# Recognition of a Chloroflexota oxidoreductase by a helical minibinder

The target was a nitroreductase family deazaflavin-dependent oxidoreductase from a Chloroflexota bacterium, possibly a single domain of it.

Target sequence: MASLLHRWVYQLSRGKAAGKFGKCNFLLLTTTGRRTGQSRTVPLLYLVDHGAYALVASYGGNPLAPAWLLNIRADPQVTLQIGSQRVTGVARIASTAERARLWDAFVSVFPGYDHYQAISGRRIPLVLVQPEEERR

Starting minibinder: SAEEILEAALNSPDMSPPEKILAFAFMGGKIPKKFKKKIKKFVEKNPDAVEELKKYAKKNPELEKKYAKLFEALNED

Modelled complex:
């Protein structure tokens, strides 16, 4: 169990990490159902990382992957709605290094992700969506 | 918009109850009146998810604030 000082340092680091990645919030992710062709929309907590939107495929610690993760594996073209803006993007699974860097930032926002990782029986992936919209 | 997030969360088959309540908490005190009854019923039907979120809120002041705003909004009537 971490000492009180470690908890303070950890909490401060989580705040700065979340600040560096921008304020966290929810977006709407729309994927294409592989079997049906129908759009599927799910709200997800996100962080911004080097211009990409990072998402957690936790499904509350469920041992099965969420349907949206399976959909992006079949068709990585997605639509994001962030606030009032809609953008298209290309989804991919974060590398091991990217996940290691981003996981603690997500846990700082919602400590439940560590619990979900512990109970899921799988390595919960992160997904990065690169927007296709120009920066200007 | 908050309305779109709330409607998607209520209807999503890809979210567990704790994740749905997290989305509700992030919408905070701006929950439209038409969603309050549905969200209140969902929260009442999922006491384990509520207790889970309460534990996480004790560890994160910003989450605690969002959670407090959620329950304040649900109990205004």
């Amino acid at each position: 169990m971490a000492s009180l000082l470690h908890r303070w340092v950890y909490q401060l680091s989580r705040g700065k990490a979340a600040g560096k990645f921008g304020k966290c919030n929810f977006l709407l992710l729309t994927t294409t159902g592989r079997r049906t062709g129908q759009s599927r929309t799910v709200p997800l907590l996100y962080l911004v990382d080097h211009g990409a939107y990072a998402l957690v495929a936790s499904y509350g610690g469920n041992p099965l992957a969420p349907a949206w993760l399976l959909n992006i594996r079949a068709d990585p073209q997605v639509t994001l709605q962030i606030g009032s803006q809609r953008v298209t993007g290309v989804a991919r699974i974060a590398s091991t290094a990217e996940r290691a860097r981003l996981w603690d930032a997500f846990v700082s926002v919602f400590p439940g992700y560590d619990h979900y990782q512990a109970i899921s029986g799988r390595r919960i992936p992160l997904v990065l969506v690169q927007p296709e919209e120009e920066r200007r | 918009s908050a309305e779109e997030i709330l409607e998607a969360a209520l209807n999503s088959p890809d979210m567990s109850p704790p994740e749905k309540i997290l989305a509700f908490a992030f919408m905070g005190g701006k929950i439209p009146k038409k969603f309050k009854k549905k969200i209140k019923k969902f929260v009442e039907k999922n006491p384990d998810a509520v207790e889970e979120l309460k534990k996480y809120a004790k560890k994160n002041p910003e989450l605690e604030k969002k959670y407090a705003k959620l329950f304040e909004a649900l109990n205004e009537d």

The site combined a largely hydrophobic strand surface, including the target's Phe26, Leu27, Leu28, Pro43 and Leu45, with a loop from Ser58 to Gly60 and a mostly helical stretch from Ser108 to Tyr116. The binder's first helix lay along the strands, its second reached from the target's Phe26 to Tyr116, and its fourth met Phe110 and Pro111.

All structures and binding outcomes here were predicted from computed models, and none was measured. Each mutant carried one swap in the binder and was compared with the reference, the best design up to that point.

## 1. F26G

Predicted binding was weaker with F26G. The binder's Phe26, in helix 2, had rested against the target's Cys24, Asn25, Phe26 and Leu45, whereas glycine only grazed Cys24. Binder Ile5 also lost the target's Leu27. Removing the ring probably left a hydrophobic patch uncovered, and glycine may also have loosened the helix.

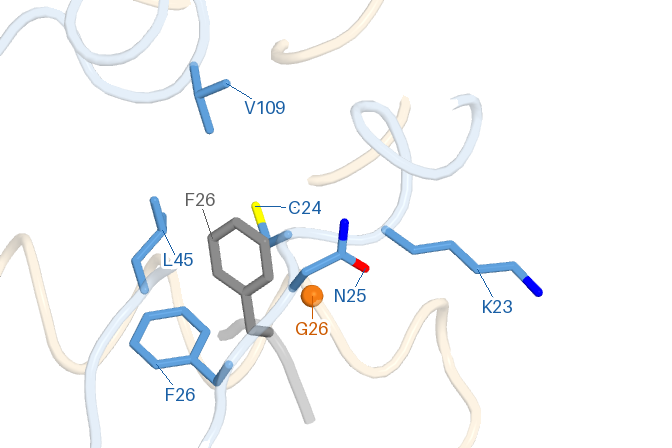
F26G beside the target's Cys24, Asn25, Phe26 and Leu45, with the old side chain in gray, the new in orange and target residues in blue. Dashes in these pictures mark polar contacts in a single prediction; the description keeps to bonds found in a majority of the models.

## 2. A9K

A9K made predicted affinity much lower. Ala9, in helix 1, had only brushed the target's Pro43, and with lysine the binder could not be placed reliably. No new contacts could therefore be read, although a long, charged side chain may have lacked room there.

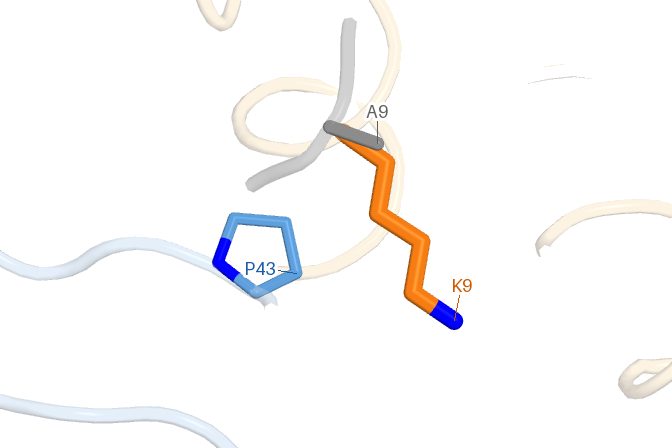
A9K near the target's Pro43.

## 3. L22I

The L22I mutant was predicted to bind more weakly. Both leucine and isoleucine at this helix 2 position touched the target's Phe26 and Phe110, so the contacts did not explain the loss. Isoleucine branches closer to the backbone, which may have suited the helix or the neighboring rings less well.

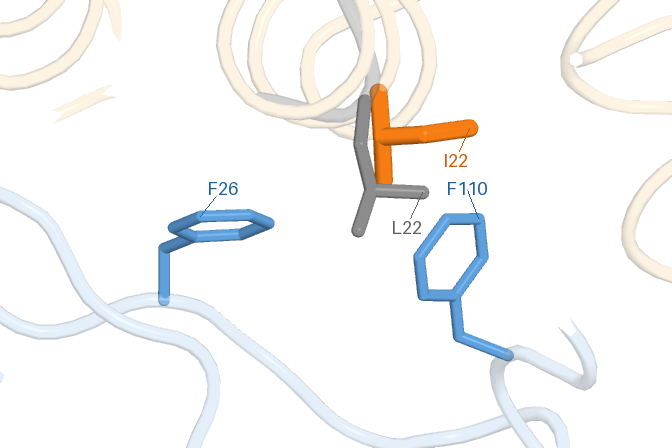
L22I with the target's Phe26 and Phe110.

## 4. P18F

With P18F, predicted binding was far weaker. Pro18, in helix 2, had made slight contact with the target's Tyr116. Phenylalanine met Phe110 instead, while binder Ile5 lost the target's Leu27. The new aromatic contact was perhaps outweighed by the ring's bulk or the loss of proline's backbone rigidity.

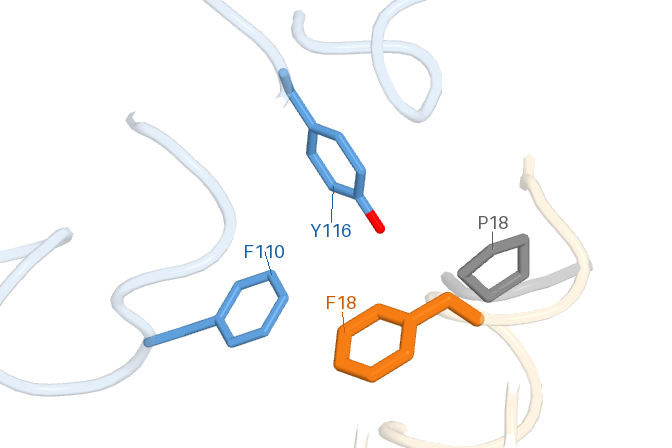
P18F with the target's Phe110 and Tyr116.

## 5. N60A

N60A gave higher predicted affinity and became the reference. Asn60, in the loop after helix 4, had hydrogen-bonded to the backbone of the target's Ser108 and Val109. Alanine gave up that bonding and nestled against Pro111. A polar group must shed water to bind, so a small nonpolar contact may have been the better bargain.

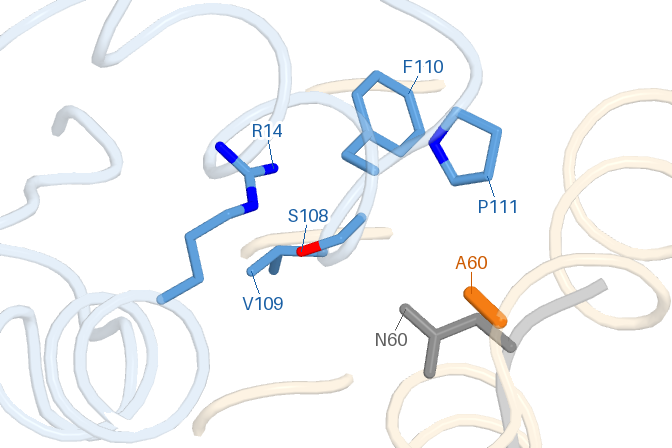
N60A beside the target's Ser108, Val109 and Pro111.

## 6. F26S

The F26S mutant was predicted to bind much more weakly. In the reference, the binder's Phe26 covered the target's Cys24, Asn25, Phe26, Leu45 and Val109. Serine retained only Phe26, and a new contact between binder Lys66 and the target's Cys24 did not compensate. As with glycine, the likely cause was the missing hydrophobic bulk.

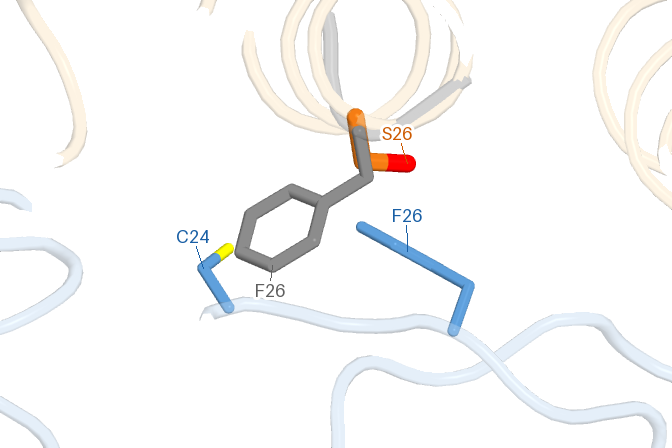
F26S with the target's Cys24 and Phe26, the old binder overlaid on the new pose.

## 7. Y56A

Y56A left predicted binding about the same, and the reference stood. Tyr56, in helix 4, had lain against the target's Phe110, Pro111 and Gly112, and alanine kept Phe110 and Pro111. Binder Glu19 gained a hydrogen bond to the target's Tyr59 backbone and contact with Gly60, while binder Glu52 touched Tyr116. Either the ring contributed little or these adjustments offset its removal.

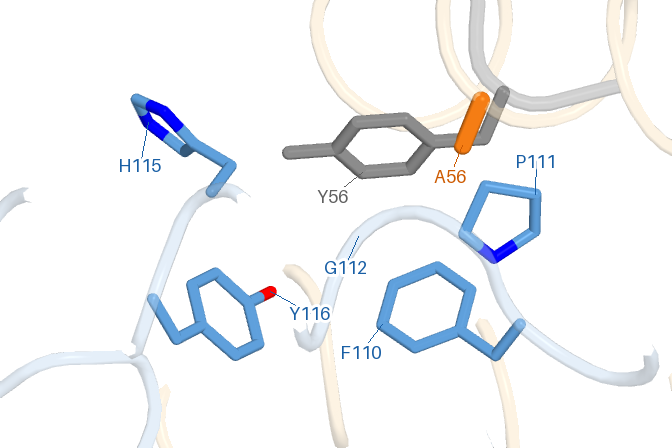
Y56A beside the target's Phe110, Pro111 and Gly112.

## 8. A60M

Predicted affinity was lower for A60M. Methionine kept alanine's contact with the target's Pro111 and extended to Ser108, but the binder's adjacent Lys59 lost its own contact with Pro111. Since alanine had outperformed both asparagine and methionine, small size seemed to matter more than hydrophobicity alone.

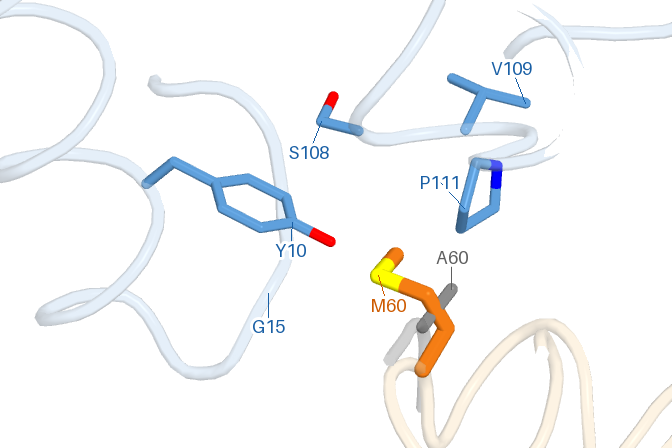
A60M with the target's Ser108 and Pro111.

## 9. E4Q

E4Q made no appreciable difference to predicted affinity and was not kept. Glutamate and glutamine at this helix 1 position each hydrogen-bonded to the target's Gln81. That partner is neutral, which may explain why the negative charge was dispensable.

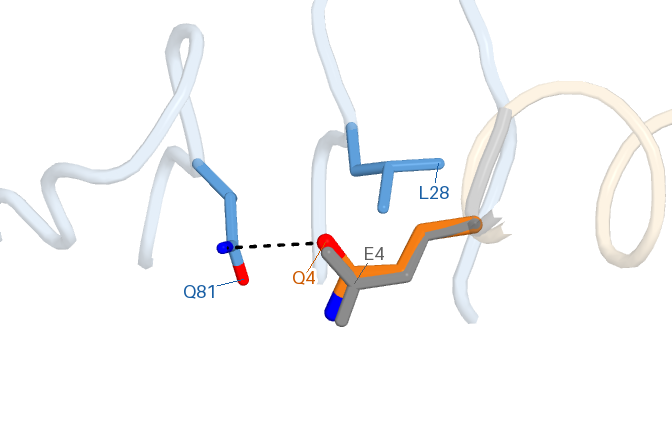
E4Q with the target's Leu28 and Gln81.

## 10. M15F

M15F weakened predicted binding. Met15, in the loop before helix 2, had leaned on the target's Pro43, and phenylalanine added Phe26 and Leu44. However, binder Ile5 lost Pro43, and binder Glu52 lost a hydrogen bond to the target's Tyr116. The rigid ring may have won its contacts by displacing others that flexible methionine had accommodated.

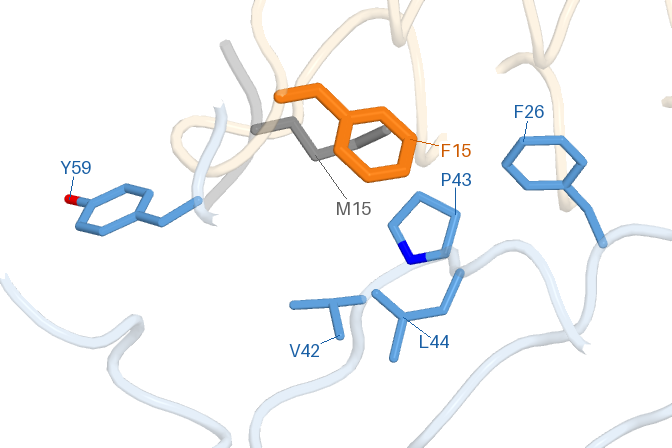
M15F beside the target's Phe26, Pro43 and Leu44.

## 11. E19D

The E19D mutant was predicted to bind about as tightly as the reference, which was retained. Glu19, in helix 2, had hydrogen-bonded to the target's Ser58 and Gly60 backbone while touching Tyr59 and Tyr116. The shorter aspartate kept the Gly60 bond and took Tyr116 as a bonding partner in place of Ser58.

Elsewhere, binder Leu63 gained the target's Phe110, while binder Asp14 lost Trp68 and binder Glu52 lost its bond to Tyr116. This polar region apparently accepted a carboxylate in more than one arrangement.

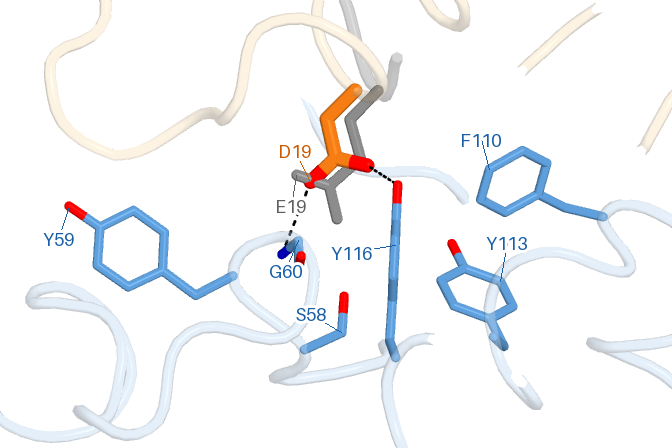
E19D among the target's Ser58, Tyr59, Gly60 and Tyr116.

## 12. A23Q

Predicted affinity fell sharply with A23Q. Like alanine, glutamine at this helix 2 position touched the target's Phe26, but binder Ile5 came away from Phe26, Leu27 and Pro43. New contacts from binder Ser16 and Glu62, to the target's Tyr116 and Phe21 respectively, did not make up the loss. The larger polar side chain probably pushed helix 1 off its hydrophobic seat.

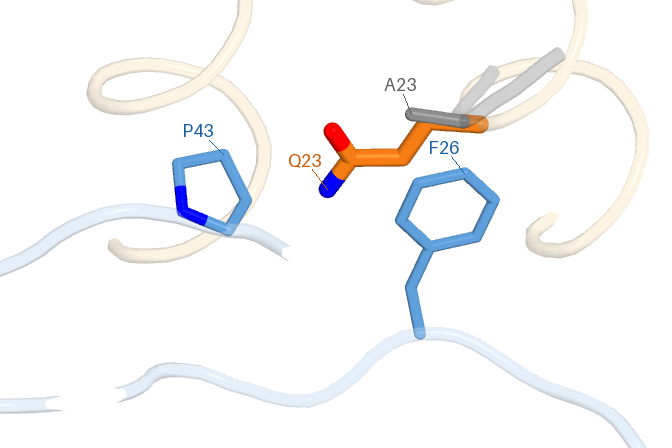
A23Q with the target's Phe26 and Pro43, the old binder overlaid on the new pose.

## 13. L22W

For L22W, predicted binding was weaker. Leucine had bridged the target's Phe26 and Phe110, but tryptophan met only Phe110, and the binder's Phe26 lost the target's Leu45. Together with the isoleucine result, this suggested a space that favored leucine's particular shape.

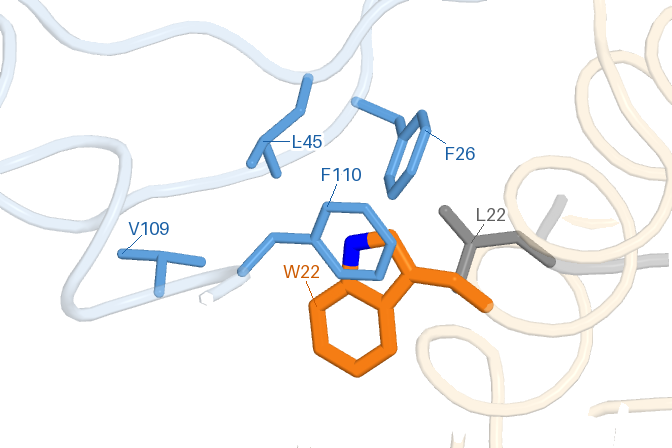
L22W with the target's Phe26, Leu45 and Phe110.

## 14. Y56V

Predicted affinity was essentially unchanged by Y56V, so tyrosine stayed. Valine preserved the contacts with the target's Phe110, Pro111 and Gly112. Binder Glu19 again gained the target's Tyr59 backbone bond and Gly60 contact, and binder Leu63 reached Phe110. As with alanine, an aromatic ring seemed unnecessary.

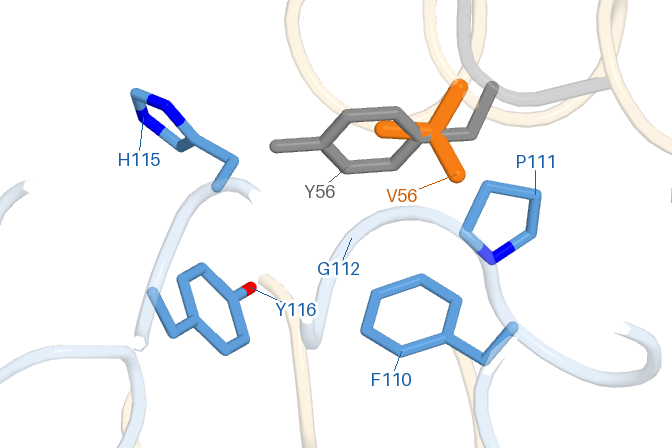
Y56V beside the target's Phe110, Pro111 and Gly112.

## 15. L53F

The L53F mutant was predicted to bind more tightly and became the reference, carrying N60A with it. Both side chains at this helix 4 position lay against the target's Phe110, and binder Glu52 lost its hydrogen bond to Tyr116, so the contacts alone did not account for the gain. Phenylalanine may have covered the target's ring more fully.

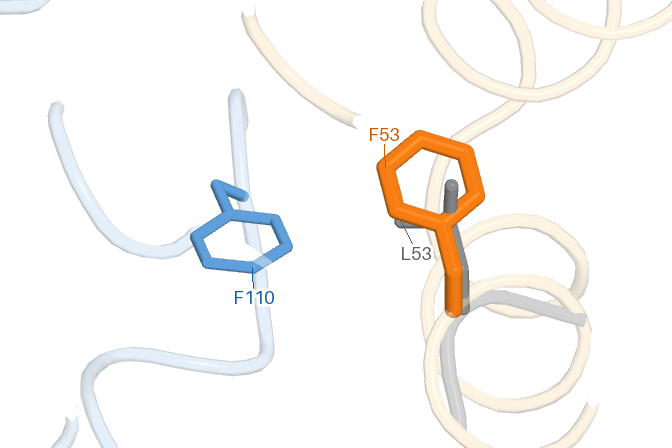
L53F with the target's Phe110.

## 16. Y56H

Y56H had little effect on predicted binding and was not adopted. Histidine matched tyrosine's contacts with the target's Phe110, Pro111, Gly112 and His115, while binder Glu19 gained contact with Tyr59. Position 56 thus appeared tolerant of small, branched and aromatic side chains alike.

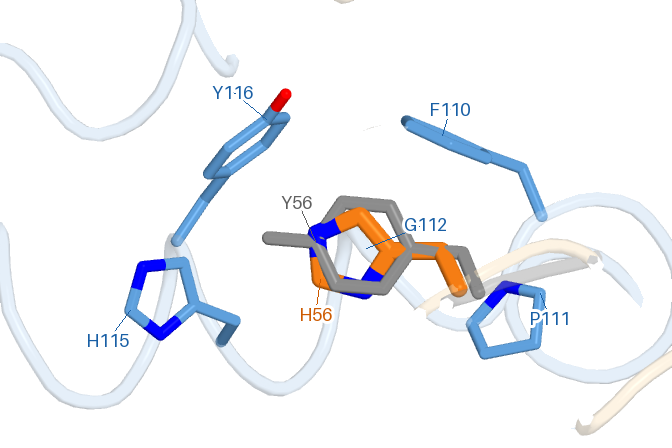
Y56H beside the target's Phe110, Pro111, Gly112 and His115.

## The resulting design

The best design combined N60A and L53F. Its predicted binding was far stronger than that of the starting minibinder, and its interface was modeled with confidence.

Final sequence: SAEEILEAALNSPDMSPPEKILAFAFMGGKIPKKFKKKIKKFVEKNPDAVEEFKKYAKKAPELEKKYAKLFEALNED

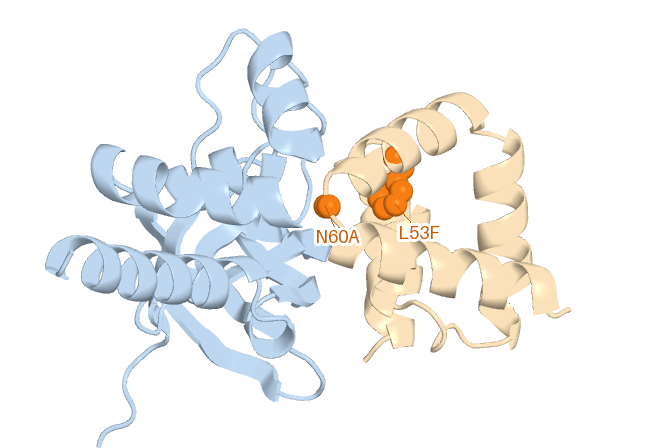
The whole final complex, with the target in pale blue, the binder in pale orange and the side chains changed by N60A and L53F as orange spheres.

## What this target wants

The predictions favored a closely fitted hydrophobic surface over the target's Phe26 and Phe110. On the binder, this meant a large ring at position 26, leucine at 22 to bridge both target rings, and phenylalanine at 53 against Phe110. Binder Ile5 was never swapped, but several mutants with weaker predicted binding disturbed its contacts with the strands, suggesting that these were worth preserving.

Around that core, the models preferred alanine at binder positions 9, 23 and 60, proline at 18 and flexible methionine at 15. Other binder positions were more forgiving: either acid served at 19 near the target's Gly60, glutamate or glutamine served at 4 near Gln81, and 56 accepted every replacement tried.

The predictions argued against shrinking binder position 26, reshaping 22, or adding bulk at 9, 15, 18, 23 or 60. An extra contact or hydrogen bond was no guarantee of higher predicted affinity, and how well a side chain fitted among its neighbors appeared to matter more.